Design review of an antibody Fv against 6-carboxy-5,6,7,8-tetrahydropterin synthase

The target was bacterial 6-carboxy-5,6,7,8-tetrahydropterin synthase: MSLSTTSEIRVTRVVDFCAAHRYHSDALSEEENARLFGKCHRPHGHGHNYRLEVTVGGPVDPITGMVINLADLDRILREQVIDQLDHSFLNHDIDHFAAVVPTTENIVLWLVDMLEPVLGAIGVSLRHLRLHESDTLFAEVEL

The starting Fv, with heavy (HC) and light (LC) chains each numbered sequentially, was: VH: EVQLVESGGGLVQPGGSLRLSCAASGYNIKHYAINWVRQAPGKGLEWMGWIIAAGGYAIYADSVKGRFTFSLDTSKSTAYLQMNSLRAEDTAVYYCARINKKKKRSYWGQGTLVTVSS VL: DIQMTQSPSSLSASVGDRVTITCKASQNIGFLLAWYQQKPGKAPKALIYSFNSLESGVPYRFSGSGSGTDFTLTISSLQPEDFATYYCQQSFDKTSTFGQGTKVEIK

The predicted pose of the binder on its target:
């Protein structure tokens, strides 16, 4: 990458939410689900305090001095992430996760799909997501 | 703005088949389930089931299992309801809807009438 | 499927009356209950989600209460535009079943 030719600056916003989930796949027998997912397969689910780091990139606007208006970014994250995921049971509350196992990895992939077009529509690119399931476990994607 | 528009309703004979369409706009149908709900004349709402894009995963109400099939064409932003072996009691207005399970707003089509009669 | 039973099936009321409609689930559904209003020839309109939270633009005369298996929709002072049929809907499991409806008619 040549920063001298594009003048891209990255801005990261961090948001927190809590959610519960269960690891289960209809493609597996009950014995296979129990063996593969262990404690994560328990029928009543379990929860985490997630921390999401969202990095966007773009040029600094010469009039405003901003890559993105932080009020717009905060609104997008509230609408697309917090309002959907916070205080949810992912397997039941998020239609996608009725069929897809709601692992940290799959949640990151779902977030990319939700955020990328909305951010692109206002002139910035989603560059990186990191989702912490705990202080010691995260999944991330570079874009 | 989110819009759902049903089409394909009409008169069909008992034992016949009919395919309904639900054209969605203003959002990406990959992200939300499409529900099918019907309402017989003078009766209440009957939830029929829903489908999501992930693997074509679908849940059917007991009353329609085996005779009705949901499908999606995400490239056309359209959901389909295939109805087979139609009976007089299937006469109803058929709605497609994005039904809110949390704070997200629910959206409904205008409905399309299916009449099953000799 | 979870069965949702509404009471009454119909009622007659005057403008200004307090109206109460109940909905009973065949099993515990927690708080995952919505209320809809439907006028003849129209698609249903969502009023309340998560048993007691009003949709944007819905007048404060509408309220919801209850939990578990027993839920109530209340209209504190009935207005002319409130004559309609009302439905409850559960979203607890992968299904989204409706009650049979309650018709509110002018007395």
């Amino acid at each position: 990458m040549s920063l001298s030719t594009t003048s891209e600056i990255r801005v990261t916003r961090v948001v927190d939410f809590c959610a519960a989930h269960r690891y289960h796949s209809d493609a597996l027998s009950e014995e296979e689900n129990a063996r593969l997912f262990g404690k994560c397969h328990r029928p009543h689910g379990h929860g985490h305090n997630y921390r999401l780091e969202v990095t966007v990139g773009g040029p600094v606007d010469p009039i405003t001095g901003m890559v993105i208006n932080l009020a717009d970014l905060d609104r997008i994250l509230r609408e697309q992430v917090i309002d959907q995921l916070d205080h949810s049971f992912l397997n039941h509350d998020i239609d996608h996760f009725a069929a897809v196992v709601p692992t940290t990895e799959n949640i990151v992939l779902w977030l990319v799909d939700m955020l990328e077009p909305v951010l692109g529509a206002i002139g910035v690119s989603l560059r990186h997501l990191r989702l912490h399931e705990s202080d010691t476990l995260f999944a991330e994607v570079e874009l | 703005e989110v819009q759902l528009v049903e089409s394909g309703g009409g008169l069909v004979q008992p034992g016949g088949s009919l395919r309904l369409s639900c054209a969605a706009s203003g959002y990406n149908i990959k992200h939300y389930a499409i529900n099918w709900v019907r309402q017989a004349p003078g009766k209440g709402l009957e939830w029929m089931g829903w489908i999501i894009a992930a693997g074509g995963y679908a849940i059917y109400a007991d009353s329609v299992k085996g005779r009705f099939t949901f499908s999606l064409d995400t490239s056309k932003s359209t959901a389909y309801l295939q109805m087979n072996s139609l009976r007089a009691e299937d006469t109803a207005v058929y709605y497609c809807a994005r039904i809110n399970k949390k704070k997200k707003r629910s959206y409904w089509g205008q409905g399309t009438l299916v009449t099953v009669s000799s | 499927d979870i069965q949702m039973t509404q009471s009454p099936s119909s009622l007659s009321a005057s403008v200004g009356d307090r109206v109460t409609i109940t909905c009973k689930a065949s099993q515990n559904i927690g708080f995952l209950l919505a209320w809809y209003q439907q006028k003849p020839g129209k698609a249903p309109k969502a009023l309340i989600y998560s048993f007691n939270s009003l949709e944007s633009g819905v007048p404060y005369r509408f309220s919801g209460s209850g939990s578990g298996t027993d839920f109530t929709l209340t209209i504190s002072s009935l207005q002319p535009e409130d004559f309609a049929t009302y439905y409850c809907q559960q979203s607890f499991d992968k299904t989204s079943t409706f009650g049979q409806g309650t018709k509110v008619e002018i007395k």

All structures and outcomes here were predicted by computation and judged at the binding interface, not measured.

The first trial, HC p.Lys30His/p.Ala33Val/p.Ile52Thr, scored far below the starting design, which remained the parent. In CDR-H1, Lys30 had formed a salt bridge with target Asp113, and the Ala33 backbone had hydrogen-bonded to target Asp95. Ile52 in CDR-H2 had rested against target Asp95 and His96. The variant could not be placed reliably, so its contacts were unknown and no single replacement could be blamed.

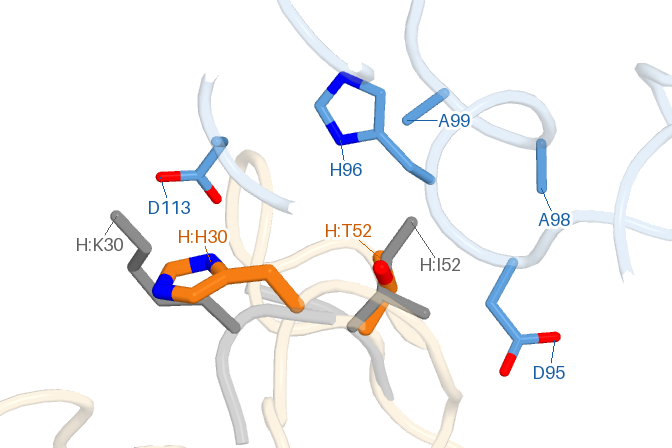
HC p.Lys30His/p.Ile52Thr laid onto the parent's pose, with old side chains gray, new ones orange, and target residues, including Asp95, His96 and Asp113, blue. In every panel, a dashed line is a polar contact in that particular model; some don't hold up in repeat predictions, and the text doesn't count them.

HC p.Ile52Ala/p.Tyr57His/p.Lys102Arg was predicted to weaken binding greatly. The small HC Ala52 lost target His96 and only grazed Asp95, while HC His57 still lay against target Ala98 and Ala99. Arg102 in CDR-H3 gained contacts, including a salt bridge with target Asp93. Lost bulk at HC position 52 may have outweighed these, although that replacement was not tested alone.

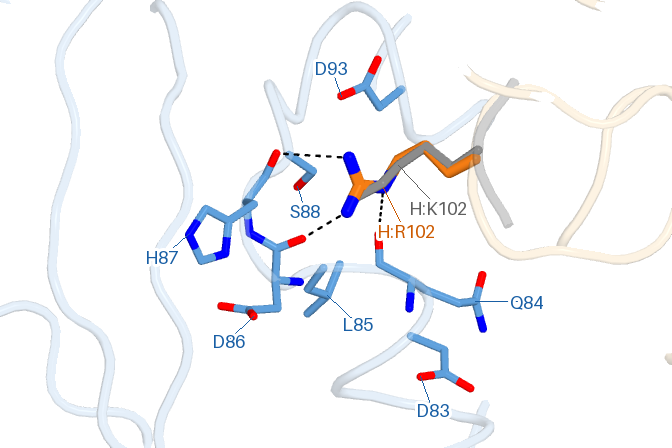
HC p.Lys102Arg near target Asp86, His87, Ser88 and Asp93.

HC p.Lys101Pro, in CDR-H3, gave a large predicted loss. The lysine had hydrogen-bonded to the backbone of target His92 and paired with Asp95, whereas proline made no lasting contact. The Fv shifted, and HC Lys102 lost its bond to the target Asp86 backbone. Proline cannot donate a hydrogen bond and restricts the backbone, so it probably both removed an anchor and disturbed the loop.

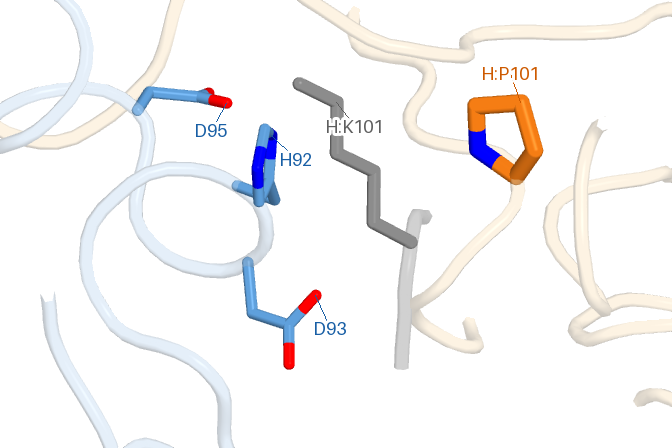
HC p.Lys101Pro beside target His92, Asp93 and Asp95.

With HC p.Lys104Gln, the modelled interface improved, and the variant became the parent. The CDR-H3 lysine had packed against target Gln84, which the glutamine only brushed, while HC Tyr57 gained packing on target Asp26. The local contact did not explain the gain, though removing a charge from a run of lysines may have eased repulsion within the loop.

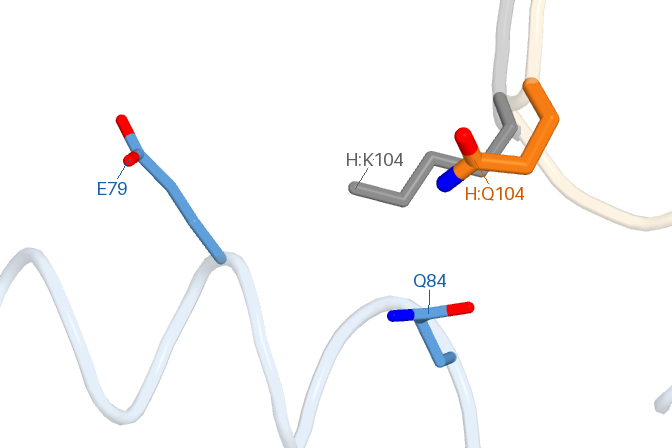
HC p.Lys104Gln with target Glu79 and Gln84.

HC p.Lys101Leu/p.Lys102Arg with LC p.Leu32Arg was computed to be strongly unfavorable. In the parent, both HC lysines had hydrogen-bonded to the target backbone, and Leu32 in CDR-L1 had leaned on target His92. No dependable pose emerged for the variant. Leucine cannot supply the polar bonds of HC Lys101, which made it a plausible but unproven cause.

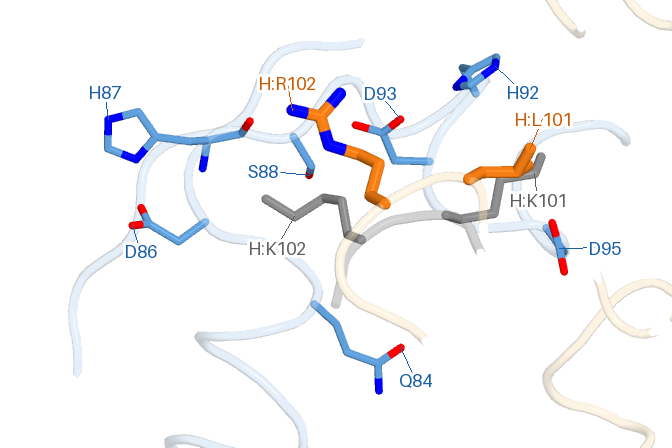
HC p.Lys101Leu/p.Lys102Arg laid onto the parent's pose near target Asp86, His92, Asp93 and Asp95.

HC p.Ile52Leu scored below the parent. Leucine kept the packing on target Asp95 and His96 but lost Ala99, and HC Tyr57 no longer packed on target Asp26. Moving the branch of the side chain may have unsettled the neighboring tyrosine.

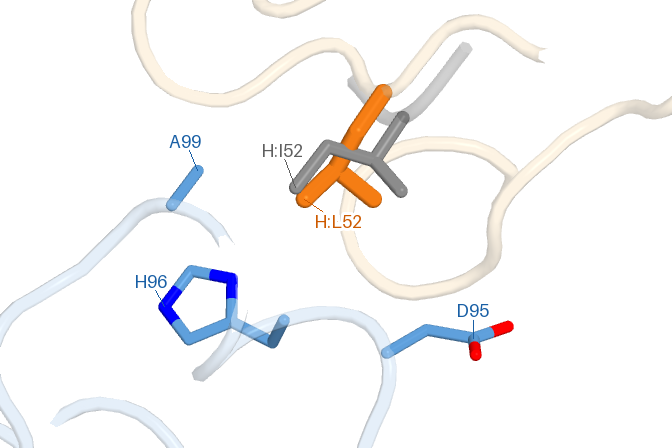
HC p.Ile52Leu against target Asp95, His96 and Ala99.

The modelled interface deteriorated sharply with HC p.His31Tyr/p.Ile52His/p.Lys103Asn. HC Tyr31 added contacts with target His96 and Trp110, and HC His52 bonded to the target Asp95 backbone. However, HC Asn103 traded a salt bridge with target Asp83 for a bond to its backbone, while HC Ala33 and Trp50 lost their packing on target Asp95 and Ala98, respectively. The new contacts apparently did not repay the lost charge pair and packing.

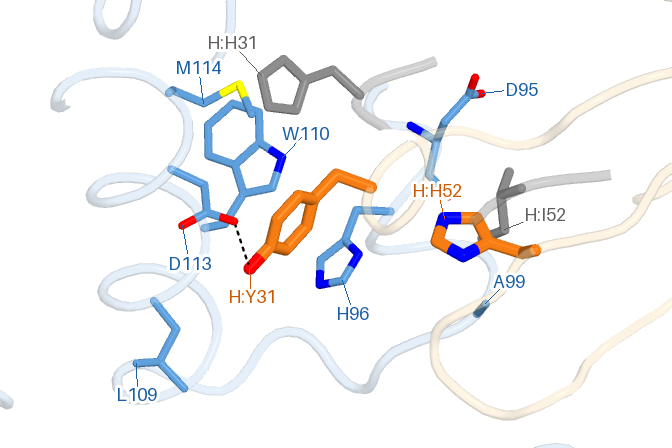
HC p.His31Tyr/p.Ile52His among target Asp95, His96, Trp110 and Asp113.

HC p.Ile52Val scored about level with the parent and was not kept. The shorter valine still packed on target Asp95 but no longer on His96 or Ala99, suggesting that those outer contacts were dispensable in this setting.

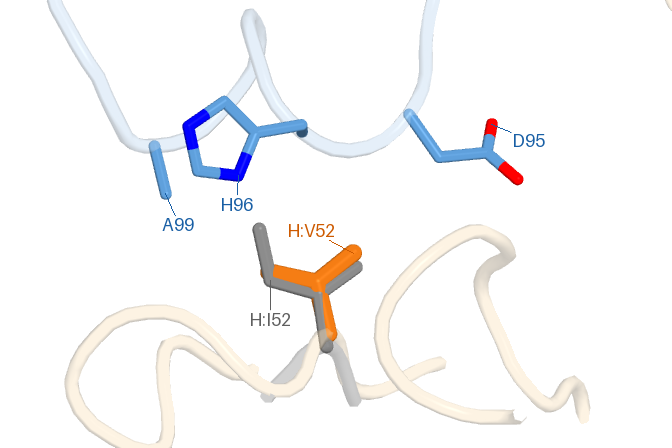
HC p.Ile52Val near target Asp95, His96 and Ala99.

HC p.Lys101Arg/p.Lys103Arg with LC p.Leu32Met was a predicted loss. HC Arg101 preserved the bonds to target His92 and Asp95, and LC Met32 lay on target His92 as leucine had. HC Arg103, however, gave up the salt bridge with target Asp83, a possible cost despite new hydrogen bonds elsewhere.

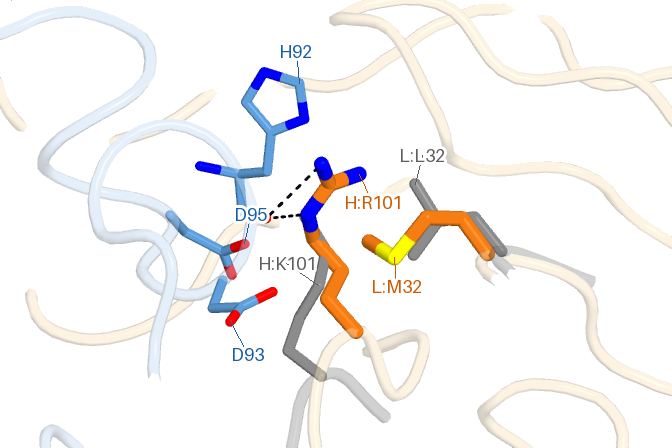
HC p.Lys101Arg and LC p.Leu32Met around target His92, Asp93 and Asp95.

HC p.Tyr57Val/p.Lys101Arg/p.Lys103Arg was computed to be unfavorable. This time HC Arg103 kept the bridge to target Asp83, so its loss could not explain both setbacks, and HC Arg101 again held target His92 and Asp95. HC Val57 touched target Ala99 but lacked the tyrosine's hydrogen bond and packing with Asp26, the most visible loss.

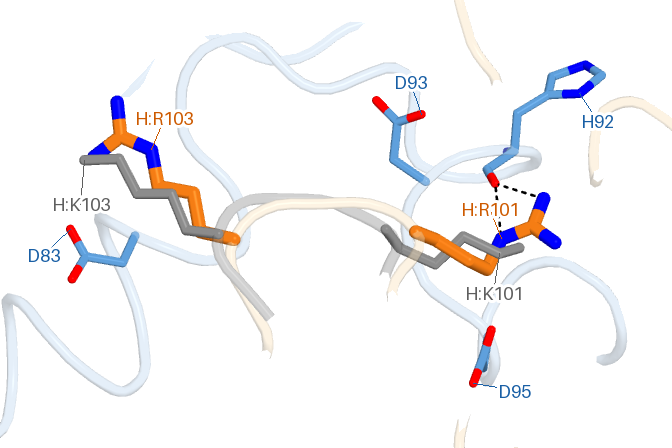
HC p.Lys101Arg/p.Lys103Arg with target Asp83, His92 and Asp95.

HC p.Ala33Lys/p.Lys101Arg with LC p.Leu32Phe was predicted to strengthen binding and became the parent. HC Lys33 kept alanine's backbone bond and packing with target Asp95, and LC Phe32 stayed on target His92. HC Arg101 lost the salt bridge to target Asp95 but bonded to both the backbone and side chain of His92. HC His31 also gained hydrogen bonds and packing with target His96. A closer hold on these target histidines may have helped, as may the added positive charge near target Asp95, but the credit could not be divided.

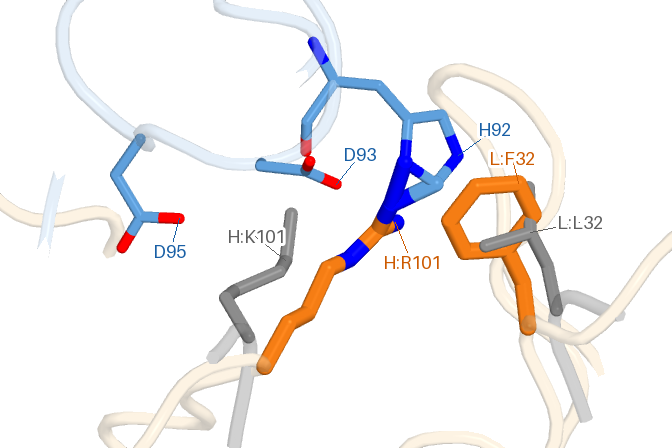
HC p.Lys101Arg and LC p.Leu32Phe beside target His92, Asp93 and Asp95.

HC p.Lys33Asn/p.Trp50Phe/p.Ile52Arg scored far below the new parent. HC Asn33 added a hydrogen bond to target Asp95, but the smaller HC Phe50 lost target Ala98, and HC Arg52 only skimmed the surface. HC Tyr57 also let go of target Asp26. CDR-H2 packing seemed to matter more than another positive charge near the aspartates.

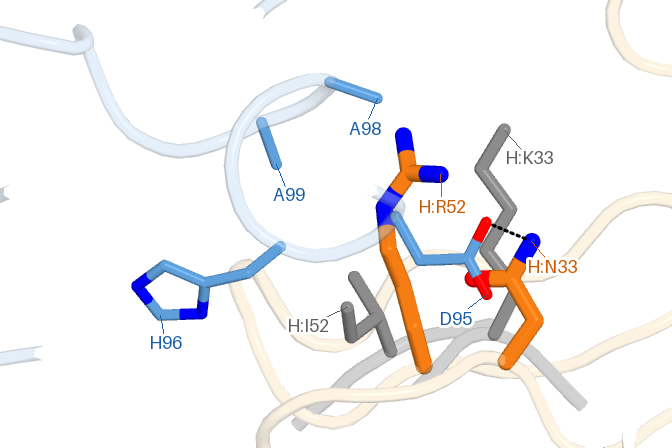
HC p.Lys33Asn/p.Ile52Arg near target Asp95, His96, Ala98 and Ala99.

HC p.Gly56Asn was computed to be roughly neutral, and the parent stayed. Neither residue made a lasting target contact from this CDR-H2 position, which probably explained the indifference.

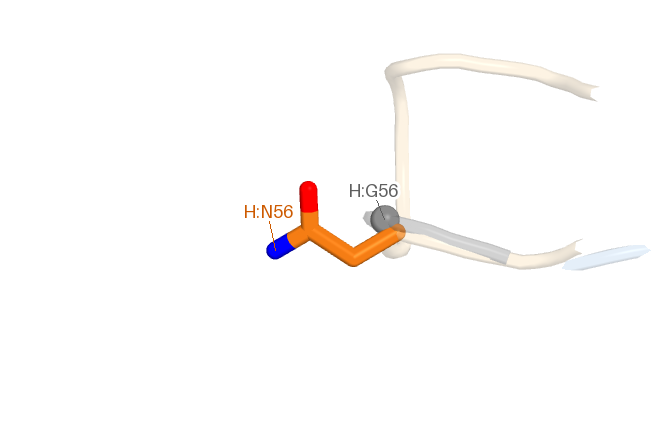
HC p.Gly56Asn, with no target residue close enough to draw.

HC p.Lys33Arg/p.Gly55Phe with LC p.Asp93Tyr produced a large predicted loss. HC Arg33 and Arg101 both formed salt bridges with target Asp95, and LC Tyr93 settled on target His92, while HC Phe55 hardly reached target Ala99. Packing was lost between HC His31 and target Met114, HC Ala54 and target His96, and HC Arg101 and target His92. Replacing a flexible glycine may have strained CDR-H2, but the contacts did not clearly account for so large a drop.

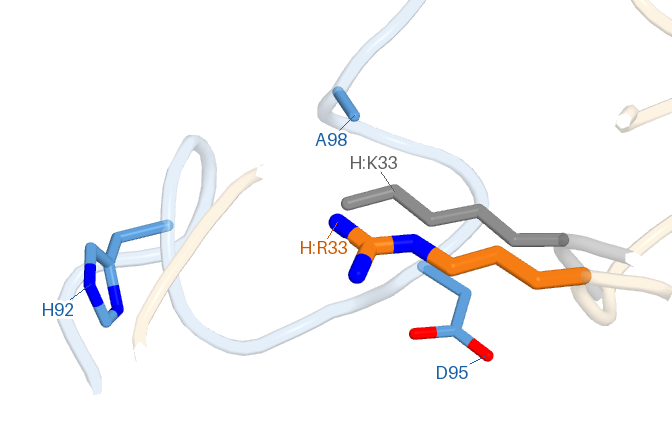
HC p.Lys33Arg with target His92, Asp95 and Ala98.

HC p.Ile52Leu/p.Tyr57Arg/p.Ile99Glu scored above the parent and replaced it. HC Arg57 turned the tyrosine's hydrogen bond with target Asp26 into a salt bridge while still resting on Ala99. HC Leu52 covered target His96 and Ala99 as well as Asp95. Glu99 in CDR-H3 made no stable contact, where isoleucine had grazed target Asp95. The new charge pair was an attractive explanation, though not an isolated one. Since the same leucine had been unfavorable alone, its value probably depended on its neighbors.

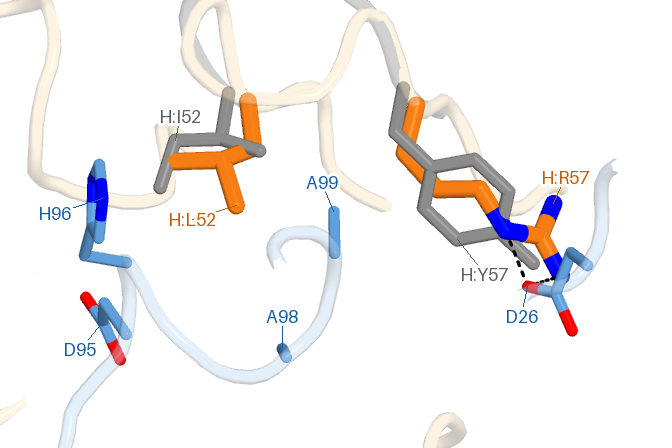
HC p.Ile52Leu/p.Tyr57Arg against target Asp26, Asp95, His96 and Ala99.

With HC p.Lys102Arg/p.Lys103Gly and LC p.Phe92Met, the modelled interface deteriorated severely. HC Lys102 had engaged target Asp86, Ser88 and Asp93, HC Lys103 had paired with target Asp83, and LC Phe92 had lightly met target His92. None of the new residues held the target, and the Fv moved, suggesting that the lysines had helped to fix its position.

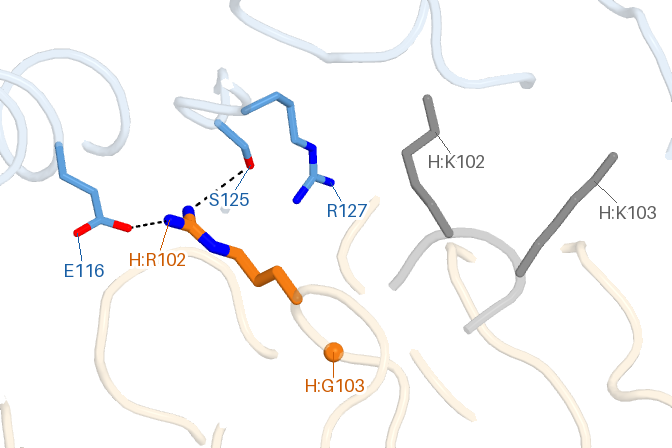
HC p.Lys102Arg/p.Lys103Gly, with the parent laid onto the new pose near target Glu116, Ser125 and Arg127.

HC p.Ala54Tyr/p.Arg57Val/p.Lys102Asn was predicted to weaken binding substantially. HC Tyr54 added packing on target Val100, but HC Val57 lost the salt bridge with target Asp26. The shorter HC Asn102 stayed on target Asp93 without the hydrogen bonds to Asp86 and Ser88. Removing long, positive side chains from this acidic surface probably cost more than the ring added.

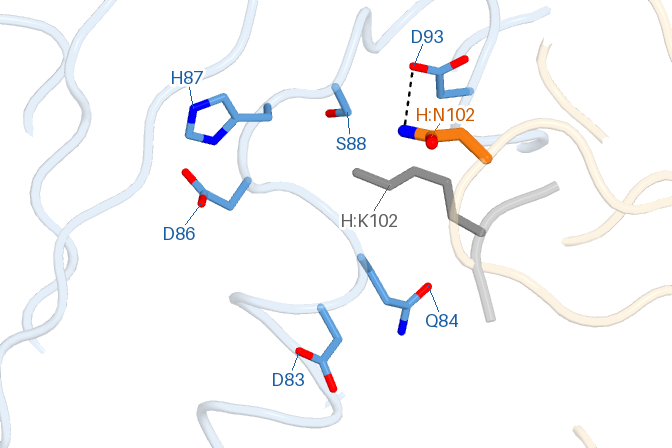
HC p.Lys102Asn near target Asp86, Ser88 and Asp93.

The best design carried HC p.Ala33Lys/p.Ile52Leu/p.Tyr57Arg/p.Ile99Glu/p.Lys101Arg/p.Lys104Gln and LC p.Leu32Phe. It scored far above the start, with a confidently predicted interface, and its sequence was: VH: EVQLVESGGGLVQPGGSLRLSCAASGYNIKHYKINWVRQAPGKGLEWMGWILAAGGRAIYADSVKGRFTFSLDTSKSTAYLQMNSLRAEDTAVYYCARENRKKQRSYWGQGTLVTVSS VL: DIQMTQSPSSLSASVGDRVTITCKASQNIGFFLAWYQQKPGKAPKALIYSFNSLESGVPYRFSGSGSGTDFTLTISSLQPEDFATYYCQQSFDKTSTFGQGTKVEIK

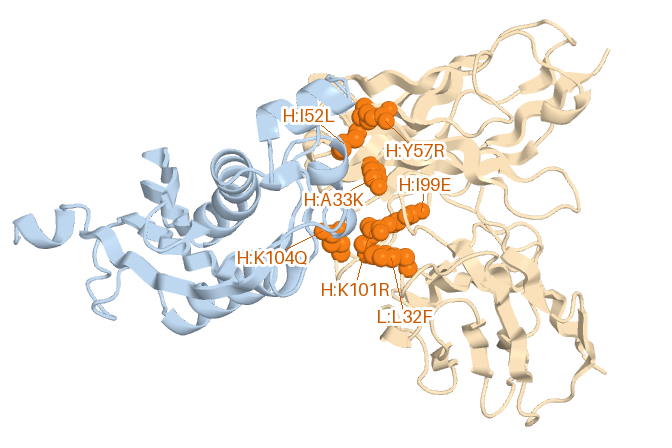
The whole final complex, with the target pale blue, the binder pale orange and the side chains that differ from the start as orange spheres.

Overall, the predictions favored long, positive side chains facing the target's aspartates: HC Lys30 at Asp113, HC Arg57 at Asp26 and HC Lys103 at Asp83. In CDR-H3 they also favored lysine or arginine at 101 to hold the target His92 backbone, lysine at 102 for target Asp86 and Ser88, and neutral glutamine at 104, which in the best design hydrogen-bonded to target Gln84. Around target Asp95 and His96, the preferred arrangement was HC His31, a backbone bond from HC position 33, and a medium aliphatic side chain at HC position 52.

The clearest thing to avoid was proline at HC position 101. Variants with tiny or polar residues at HC position 52, or any tested replacement of HC Lys102 or Lys103, also scored below their parents, though always alongside other changes. Extra salt bridges brought no predicted gain when existing packing was lost with them.